# A nanobody against a bacterial peptidyl-prolyl cis-trans isomerase

The target was a bacterial peptidyl-prolyl cis-trans isomerase.

Target sequence: MSRQKLPSGLKIKDTQVGTGAVAERGKLVTIHYRCWQNKGESCGNSHETGQPYSFILGRRQAIAGLEYGVEGMKIGGIRQIVVSPHLAYGKNKVAGLPANAALRFEIELLNIQSPDPHQIPTTK

Starting nanobody, numbered sequentially along the chain: QVQLQESGGGLVQAGGSLRLSCTASGRTLSDYNMGWFRQAPGKEREFVATVFADGRYTDYADSVKGRFTISRDNAKNTVYLQMNSLKPEDTAVYYCAAEKYEDPPPGPLEYYWGQGTQVTVSS

Folding the sequences together gives this model.
Amino acid sequence: MSRQKLPSGLKIKDTQVGTGAVAERGKLVTIHYRCWQNKGESCGNSHETGQPYSFILGRRQAIAGLEYGVEGMKIGGIRQIVVSPHLAYGKNKVAGLPANAALRFEIELLNIQSPDPHQIPTTK
Amino acid sequence: QVQLQESGGGLVQAGGSLRLSCTASGRTLSDYNMGWFRQAPGKEREFVATVFADGRYTDYADSVKGRFTISRDNAKNTVYLQMNSLKPEDTAVYYCAAEKYEDPPPGPLEYYWGQGTQVTVSS
Repeated sequence: MSRQKLPSGLKIKDTQVGTGAVAERGKLVTIHYRCWQNKGESCGNSHETGQPYSFILGRRQAIAGLEYGVEGMKIGGIRQIVVSPHLAYGKNKVAGLPANAALRFEIELLNIQSPDPHQIPTTK
Repeated sequence: QVQLQESGGGLVQAGGSLRLSCTASGRTLSDYNMGWFRQAPGKEREFVATVFADGRYTDYADSVKGRFTISRDNAKNTVYLQMNSLKPEDTAVYYCAAEKYEDPPPGPLEYYWGQGTQVTVSS
């Protein structure tokens, strides 16, 4: 199975390689994350909220940097990524972030599931 | 605000081709990652293709790889979807989409949506 080439502006370093199933497109993935800006300002931490983050890979449900950063991880893995602004929020201002913010994440892949085919998504 | 208008839909025979266009007003598309989604009756809206703001990276749903090509022309503020080798299962309303960022990271990704254009592929 060929893997999509990493987009320009995404850097990846595995600090722990997992041993379980591989995050593939079409799967529902669940992660813990920490997010920082380059100067160390936090932009989110799922450990503090107690709420892991879930999304379906390849469905454009998360910012591009995070979606491509998680692809290829194995369950139990921990990965650090650096995400250029065009793979995050670009020129858009999001609460707590300046325009053109580069983001850093530490991602722990907790679980991989097939999406429930009986769910009917609400259009947003 | 971004306002998106699709065109180019219609009725086509299986094996045929169509080219969809999406033109924006209110904002320039050069700042947006853009995409096409589709929705068949009774089904969820599904991802079809995306092209990044810099124009270099594209990606496709597995069901359309090799048959559909997304492109953008930032000078014309327009995104295209070239659809070749069309099949009856490609029948759907096709929506142009621009990525919308409302929540702080990593927050669910949302979109500005066009009104949609119907594509019907007869056997």

Every structure and binding effect described here was computed, and none was measured.

## The CDR loops and the target's aromatic patch

The first trial made three replacements in the nanobody's CDR3: Glu99 to Gln, Pro104 to Val and Leu109 to Tyr. Under these, predicted affinity went down. Glu99 had formed a salt bridge with the target's Arg60, Pro104 had grazed target Val94 and Ala95, and Leu109 had rested against target Arg60, Gln61 and Ala62. Neutral glutamine could not keep a salt bridge, but the variant had no reliable pose, and we could not separate the three effects.

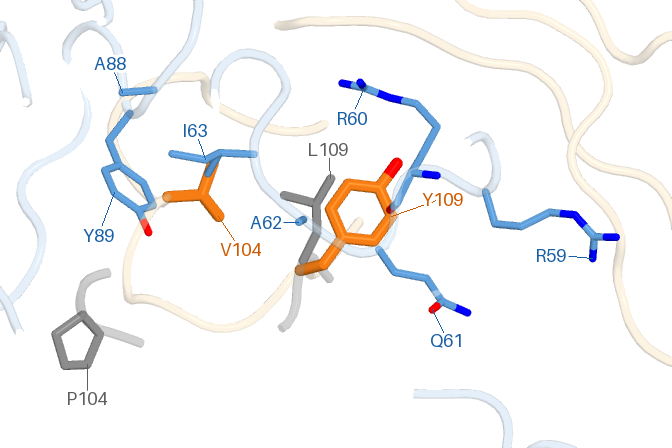
Leu109 to Tyr and Pro104 to Val, overlaid on the earlier pose near target Arg60, Gln61 and Tyr89, with old side chains gray, new ones orange and target residues blue. The close-ups each come from a single predicted structure, whose polar contacts are dashed; a bond that most other predictions lack is treated as absent in the text.

Trial 2 combined Asp31 to Asn, in CDR1, with Pro106 to Leu, in CDR3. Against the target, this made for a worse binder in the model. Asp31 had paired with the target's Lys91, while Pro106 had nestled among target Tyr33, Tyr53 and Leu66. Losing either the charge or the rigid ring might have mattered, but the new complex was too uncertain to tell.

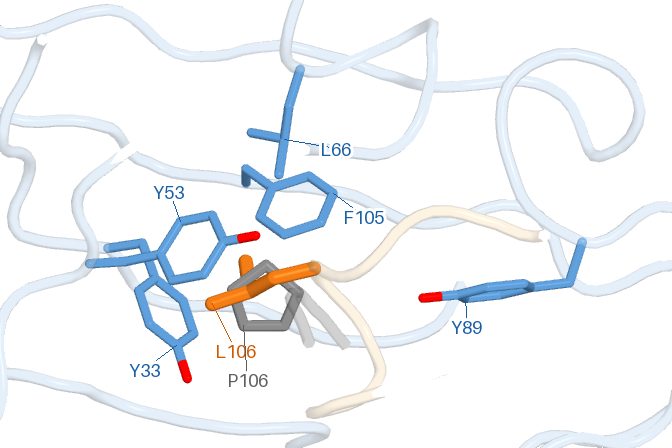
Pro106 to Leu, with target Tyr33, Tyr53 and Leu66.

Trial 3 changed only Tyr57 to Asp, in CDR2. Scoring it suggested poorer binding. The tyrosine had lain against the target's Pro7 and Tyr68 and hydrogen-bonded to the latter. No dependable pose emerged, but a short, charged side chain was presumably a poor substitute for that broad ring.

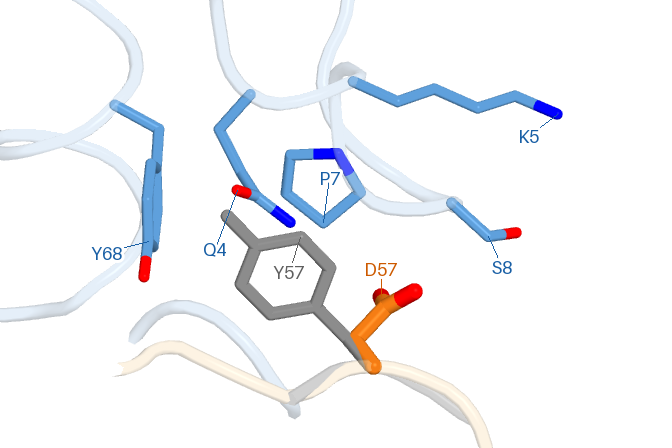
Tyr57 to Asp, overlaid on the earlier pose beside target Pro7 and Tyr68.

In trial 4, under Asp31 to Arg and Tyr101 to Phe, computed affinity fell. Arginine put a positive charge where aspartate had met the target's Lys91. Phenylalanine removed the hydroxyl from a CDR3 ring that had touched target Tyr89, Asn92 and Val94. Repulsion was plausible, though unconfirmed without a trustworthy pose.

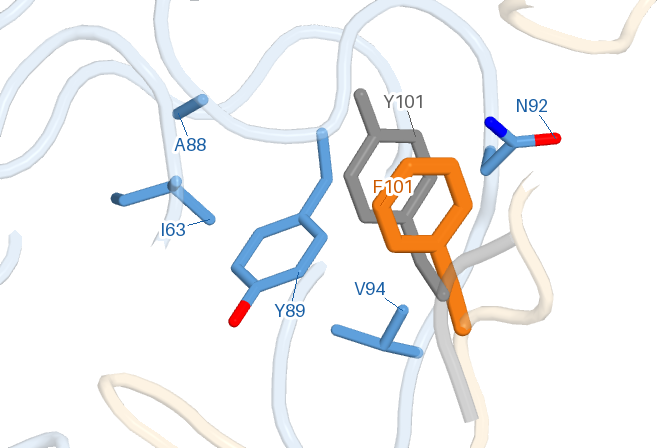
Tyr101 to Phe, with target Tyr89, Asn92 and Val94.

In trial 5, Tyr57 to Gln, Pro106 to Tyr and Gly107 to Leu made for a worse predicted binder. The ring that had met the target's Tyr68 was gone, and two compact CDR3 residues near target Tyr53 had become bulky. The model could not place this variant with confidence, so crowding remained a guess.

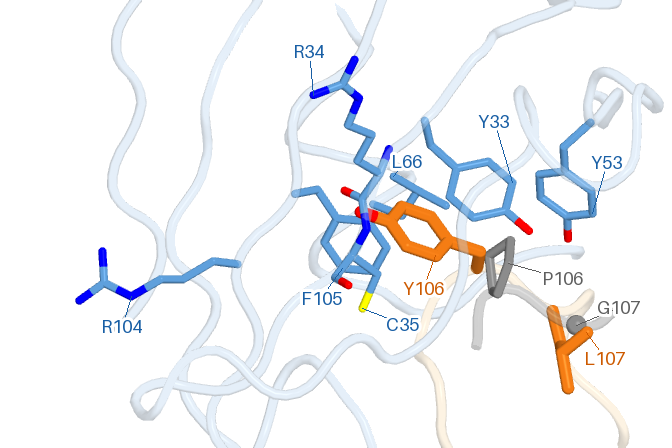
Pro106 to Tyr and Gly107 to Leu, overlaid on the earlier pose near target Tyr33, Tyr53 and Leu66.

Trial 6 took Gly107 to Ile on its own, and scoring suggested poorer binding. The glycine had only brushed the target's Tyr53, Gln61 and Tyr89, and the variant found no convincing pose. Glycine allows backbone angles that branched residues resist, so its value may have lain in shaping the loop. The starting design remained the running best.

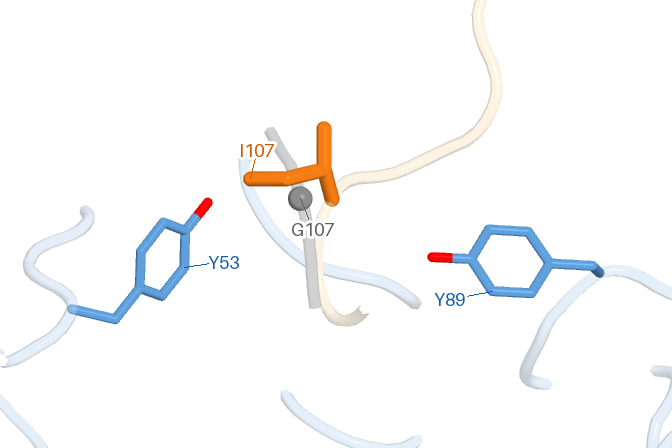
Gly107 to Ile, with target Tyr53 and Tyr89.

## The later stretch of CDR3 and the target's C-terminus

In trial 7, under Glu110 to Tyr, predicted affinity went up. Glutamate had scarcely reached the target's Lys124, whereas tyrosine packed against it, probably because a ring offers a good surface for lysine's long carbon chain. The nanobody's Pro105 also gained contact with target Cys35 and Phe105, while its Leu109 left target Arg60. This became the running best.

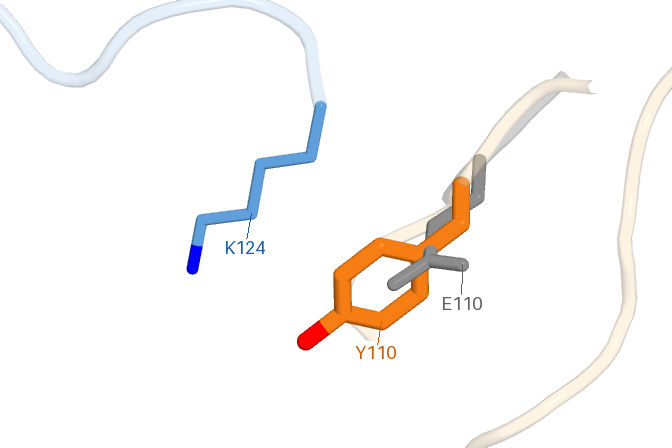
Glu110 to Tyr, with target Lys124.

In trial 8, Leu109 to Tyr with Tyr110 to His made for a better modelled binder. Histidine kept a ring against the target's Lys124. Tyr109 gave up leucine's backbone hydrogen bond with target Gln61, but packed against target Ile63, Ala64 and Tyr89 and hydrogen-bonded to the backbones of Ala64 and Ala88. The nanobody's Asp59 also gained a salt bridge with target Arg60. Tyr109 had appeared in trial 1 too, so its effect probably depended on its companions. Both replacements were carried forward.

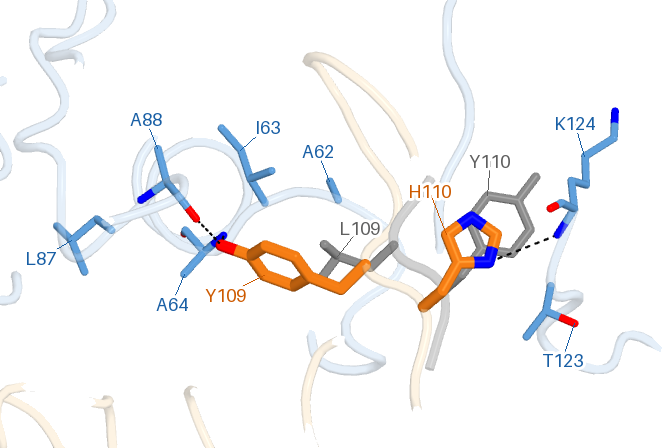
Leu109 to Tyr and Tyr110 to His, with target Ile63, Ala64, Ala88 and Lys124.

## The CDR3 tip and the target's Tyr89 region

Trial 9 brought Asp31 to Asn, Pro108 to Gln and Tyr109 to Leu. Scoring these suggested better binding. The pose shifted, and Asn31 traded the salt bridge with the target's Lys91 for a backbone hydrogen bond to target Asn92. Where Pro108 had leaned on target Gln61, glutamine lay against target Tyr53 and made a backbone hydrogen bond to target Tyr89. Unlike proline, glutamine has a backbone NH to offer, which may have helped.

Leu109 recovered its backbone bond with target Gln61 and packed against target Arg60, Ala62, Ile63 and Tyr89, while the nanobody's Tyr57 stopped packing against target Pro7 and Tyr68. All three replacements entered the running best, with the credit undivided.

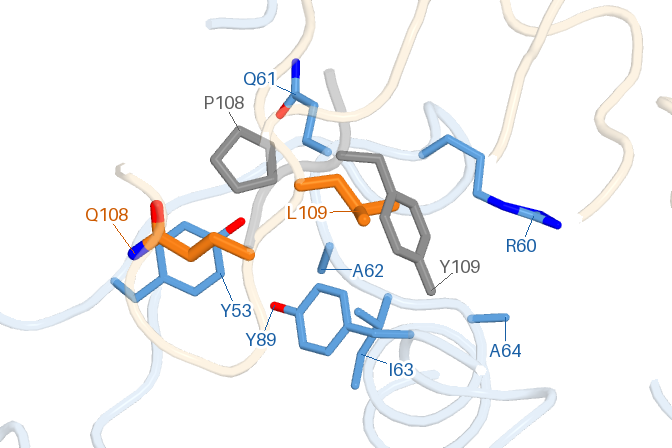
Tyr109 to Leu and Pro108 to Gln, with target Tyr53, Gln61, Ile63 and Tyr89.

In trial 10, under Pro104 to Tyr alone, expected affinity rose. Proline had just skimmed the target's Val94, but tyrosine reached both Val94 and target Tyr89. That larger aromatic surface apparently outweighed the contacts lost by the nanobody's Asn31 and Tyr101. Its Pro106 also gained contact with target Cys35, and Tyr104 was kept.

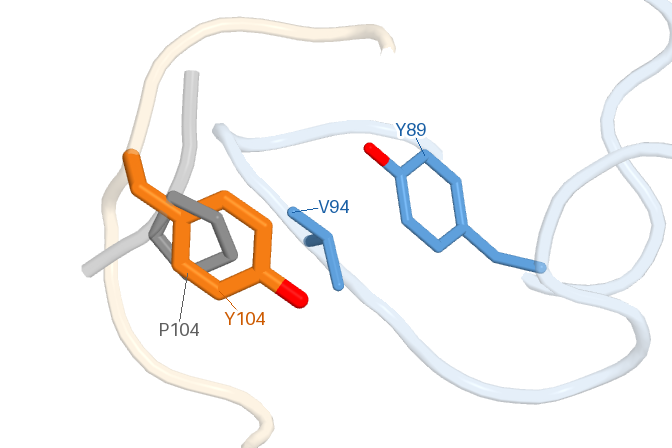
Pro104 to Tyr, with target Tyr89 and Val94.

In trial 11, Asn31 to Asp with Pro106 to Gln made for a far worse predicted binder. Position 31 was only marginally in contact before and after. Proline, however, had packed against the target's Cys35 and Cys43, while glutamine merely grazed target Tyr33, Cys43, Tyr89 and Phe105. A flexible, polar side chain seemed ill suited to this largely nonpolar patch, though it was not tested alone.

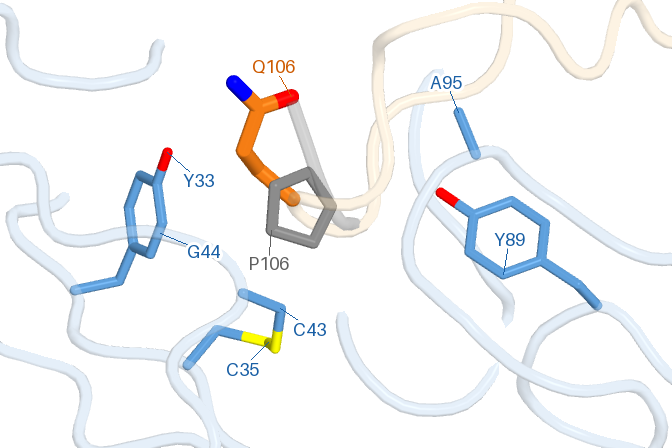
Pro106 to Gln, with target Tyr33, Cys35, Cys43 and Tyr89.

Trial 12 combined Ala53 to Leu, in CDR2, with Pro106 to Thr and Leu109 to Glu. Scoring suggested much poorer binding. Alanine had sat against the target's Lys91, proline against its two cysteines, and leucine against a surface including its Ile63 and Tyr89. Burying glutamate there could have been costly, but no credible pose emerged and any of the three might have contributed.

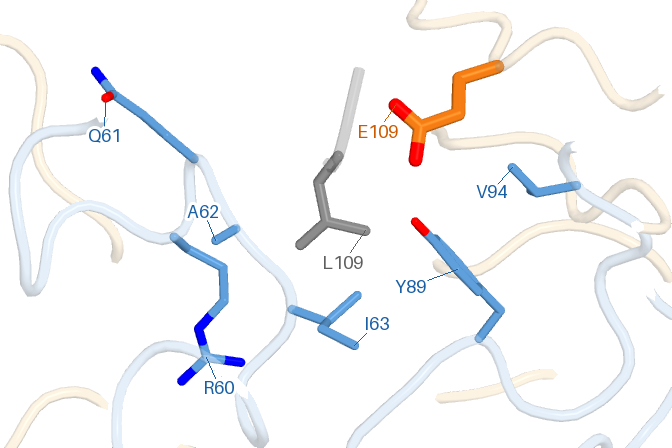
Leu109 to Glu, overlaid on the earlier pose near target Arg60, Ile63 and Tyr89.

In trial 13, under Tyr104 to Gln, predicted affinity dropped. Glutamine still touched the target's Val94 but no longer packed against target Tyr89, and the nanobody's His110 and Trp113 lost their contacts with target Lys124. Together with trial 10, this suggested that the ring's reach to Tyr89 mattered. Tyr104 stayed.

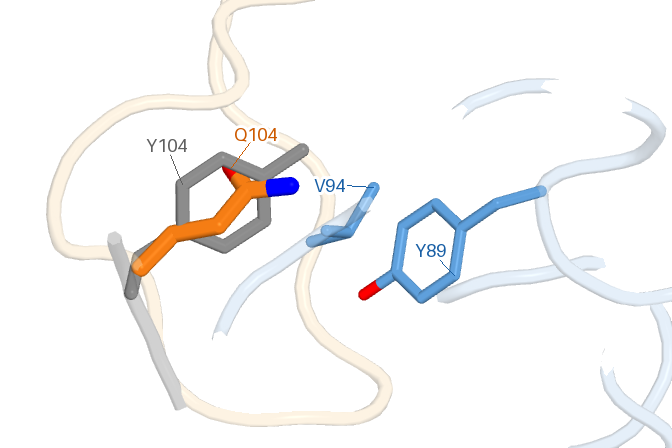
Tyr104 to Gln, with target Tyr89 and Val94.

## CDR1, CDR2 and the neighbouring CDR3 turn

In trial 14, Asn33 to Ile, in CDR1, with Tyr57 to His made for a far worse binder by prediction. Histidine, like tyrosine, lay against the target's His86. Isoleucine touched target Tyr89 but could not reproduce asparagine's hydrogen bond to its backbone. The nanobody's Tyr104 also came off target Tyr89 and Val94, with its Tyr101 moving in. The lost bond was a likely contributor, although neither replacement was isolated.

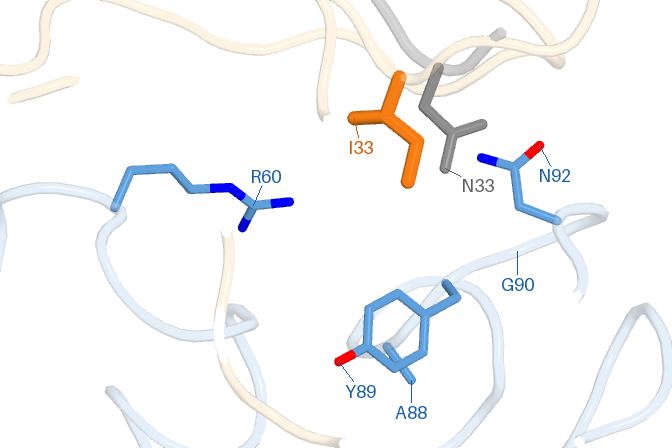
Asn33 to Ile, with target Ala88, Tyr89 and Gly90.

Trial 15 paired Asn31 to Asp with Gly55 to Ala, in CDR2, and scoring suggested better binding. Asp31 only grazed the target's Asn92, and position 55 made no lasting contact either way, so the contacts did not explain the gain. Both replacements were kept. Since trial 11 had made the same change at position 31 in the same parent, Pro106 to Gln now looked the likelier cause of that decline.

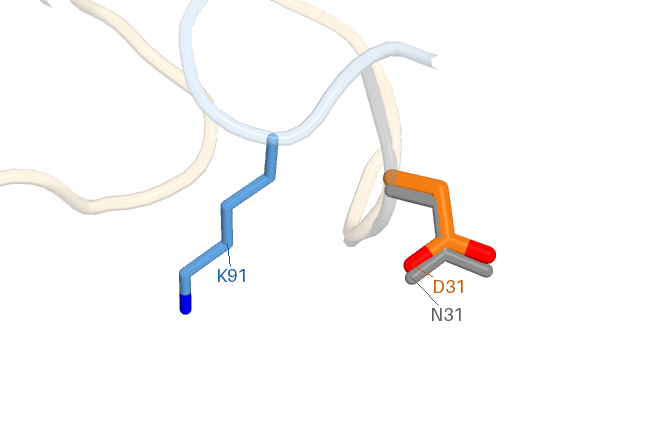
Asn31 to Asp, with target Lys91.

In trial 16, under Asp103 to Glu and Gly107 to Val, computed affinity fell sharply. Position 103 lost its faint contact with the target's Ala95 and Gly96. Valine packed among target Tyr33, Tyr53, Leu66 and Phe105 and kept glycine's backbone bond with target Ile63, but lost the one to target Tyr89. The pose shifted, breaking the nanobody's Asn33 bond to that tyrosine and its Glu44 salt bridge with target Arg59. Added bulk may have displaced the binder, though the two replacements were not separated.

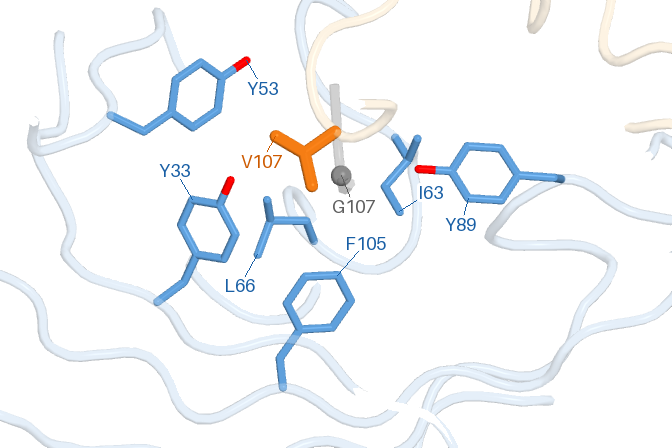
Gly107 to Val, with target Tyr33, Tyr53, Ile63, Leu66 and Tyr89.

## The whole interface

The best design overall came from trial 15. It had a confidently modelled interface and was predicted to bind far better than the start. Its net replacements were Gly55 to Ala, Pro104 to Tyr, Pro108 to Gln and Glu110 to His.

Final sequence: QVQLQESGGGLVQAGGSLRLSCTASGRTLSDYNMGWFRQAPGKEREFVATVFADARYTDYADSVKGRFTISRDNAKNTVYLQMNSLKPEDTAVYYCAAEKYEDYPPGQLHYYWGQGTQVTVSS

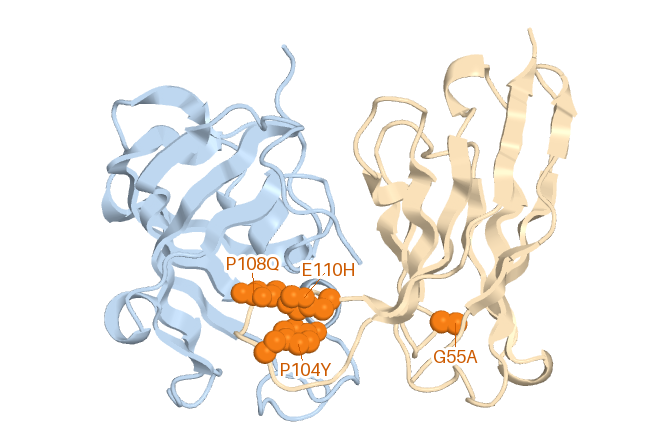
The final complex, with the target pale blue, the nanobody pale orange and side chains that differ from the start as orange spheres.

So what did this target want? The predictions favored a binder gathered around the target's Tyr89, with an aromatic ring at nanobody position 104 and hydrogen bonds from its Asn33, Gly107 and Gln108. They favored compact proline at 106 against the target's cysteines, glycine at 107, and a large uncharged residue at 109, finally leucine. Rings suited positions 110 and 57, with tyrosine preferred at 57.

The target's Arg59 and Arg60 were met by the nanobody's acidic Glu44 and Asp59 and aromatic Phe37 and Phe47, while its Phe52 covered target His86 and Ala88 to Gly90. None of these nanobody residues was varied, so their importance rested on the modelled contacts alone.

Single replacements argued against aspartate at 57, glutamine at 104 and isoleucine at 107. Less directly, the predictions discouraged replacing Pro106, removing the polar side chain at 33, putting a charge at 109, or adding bulk at 107 even where it brought new hydrophobic contacts.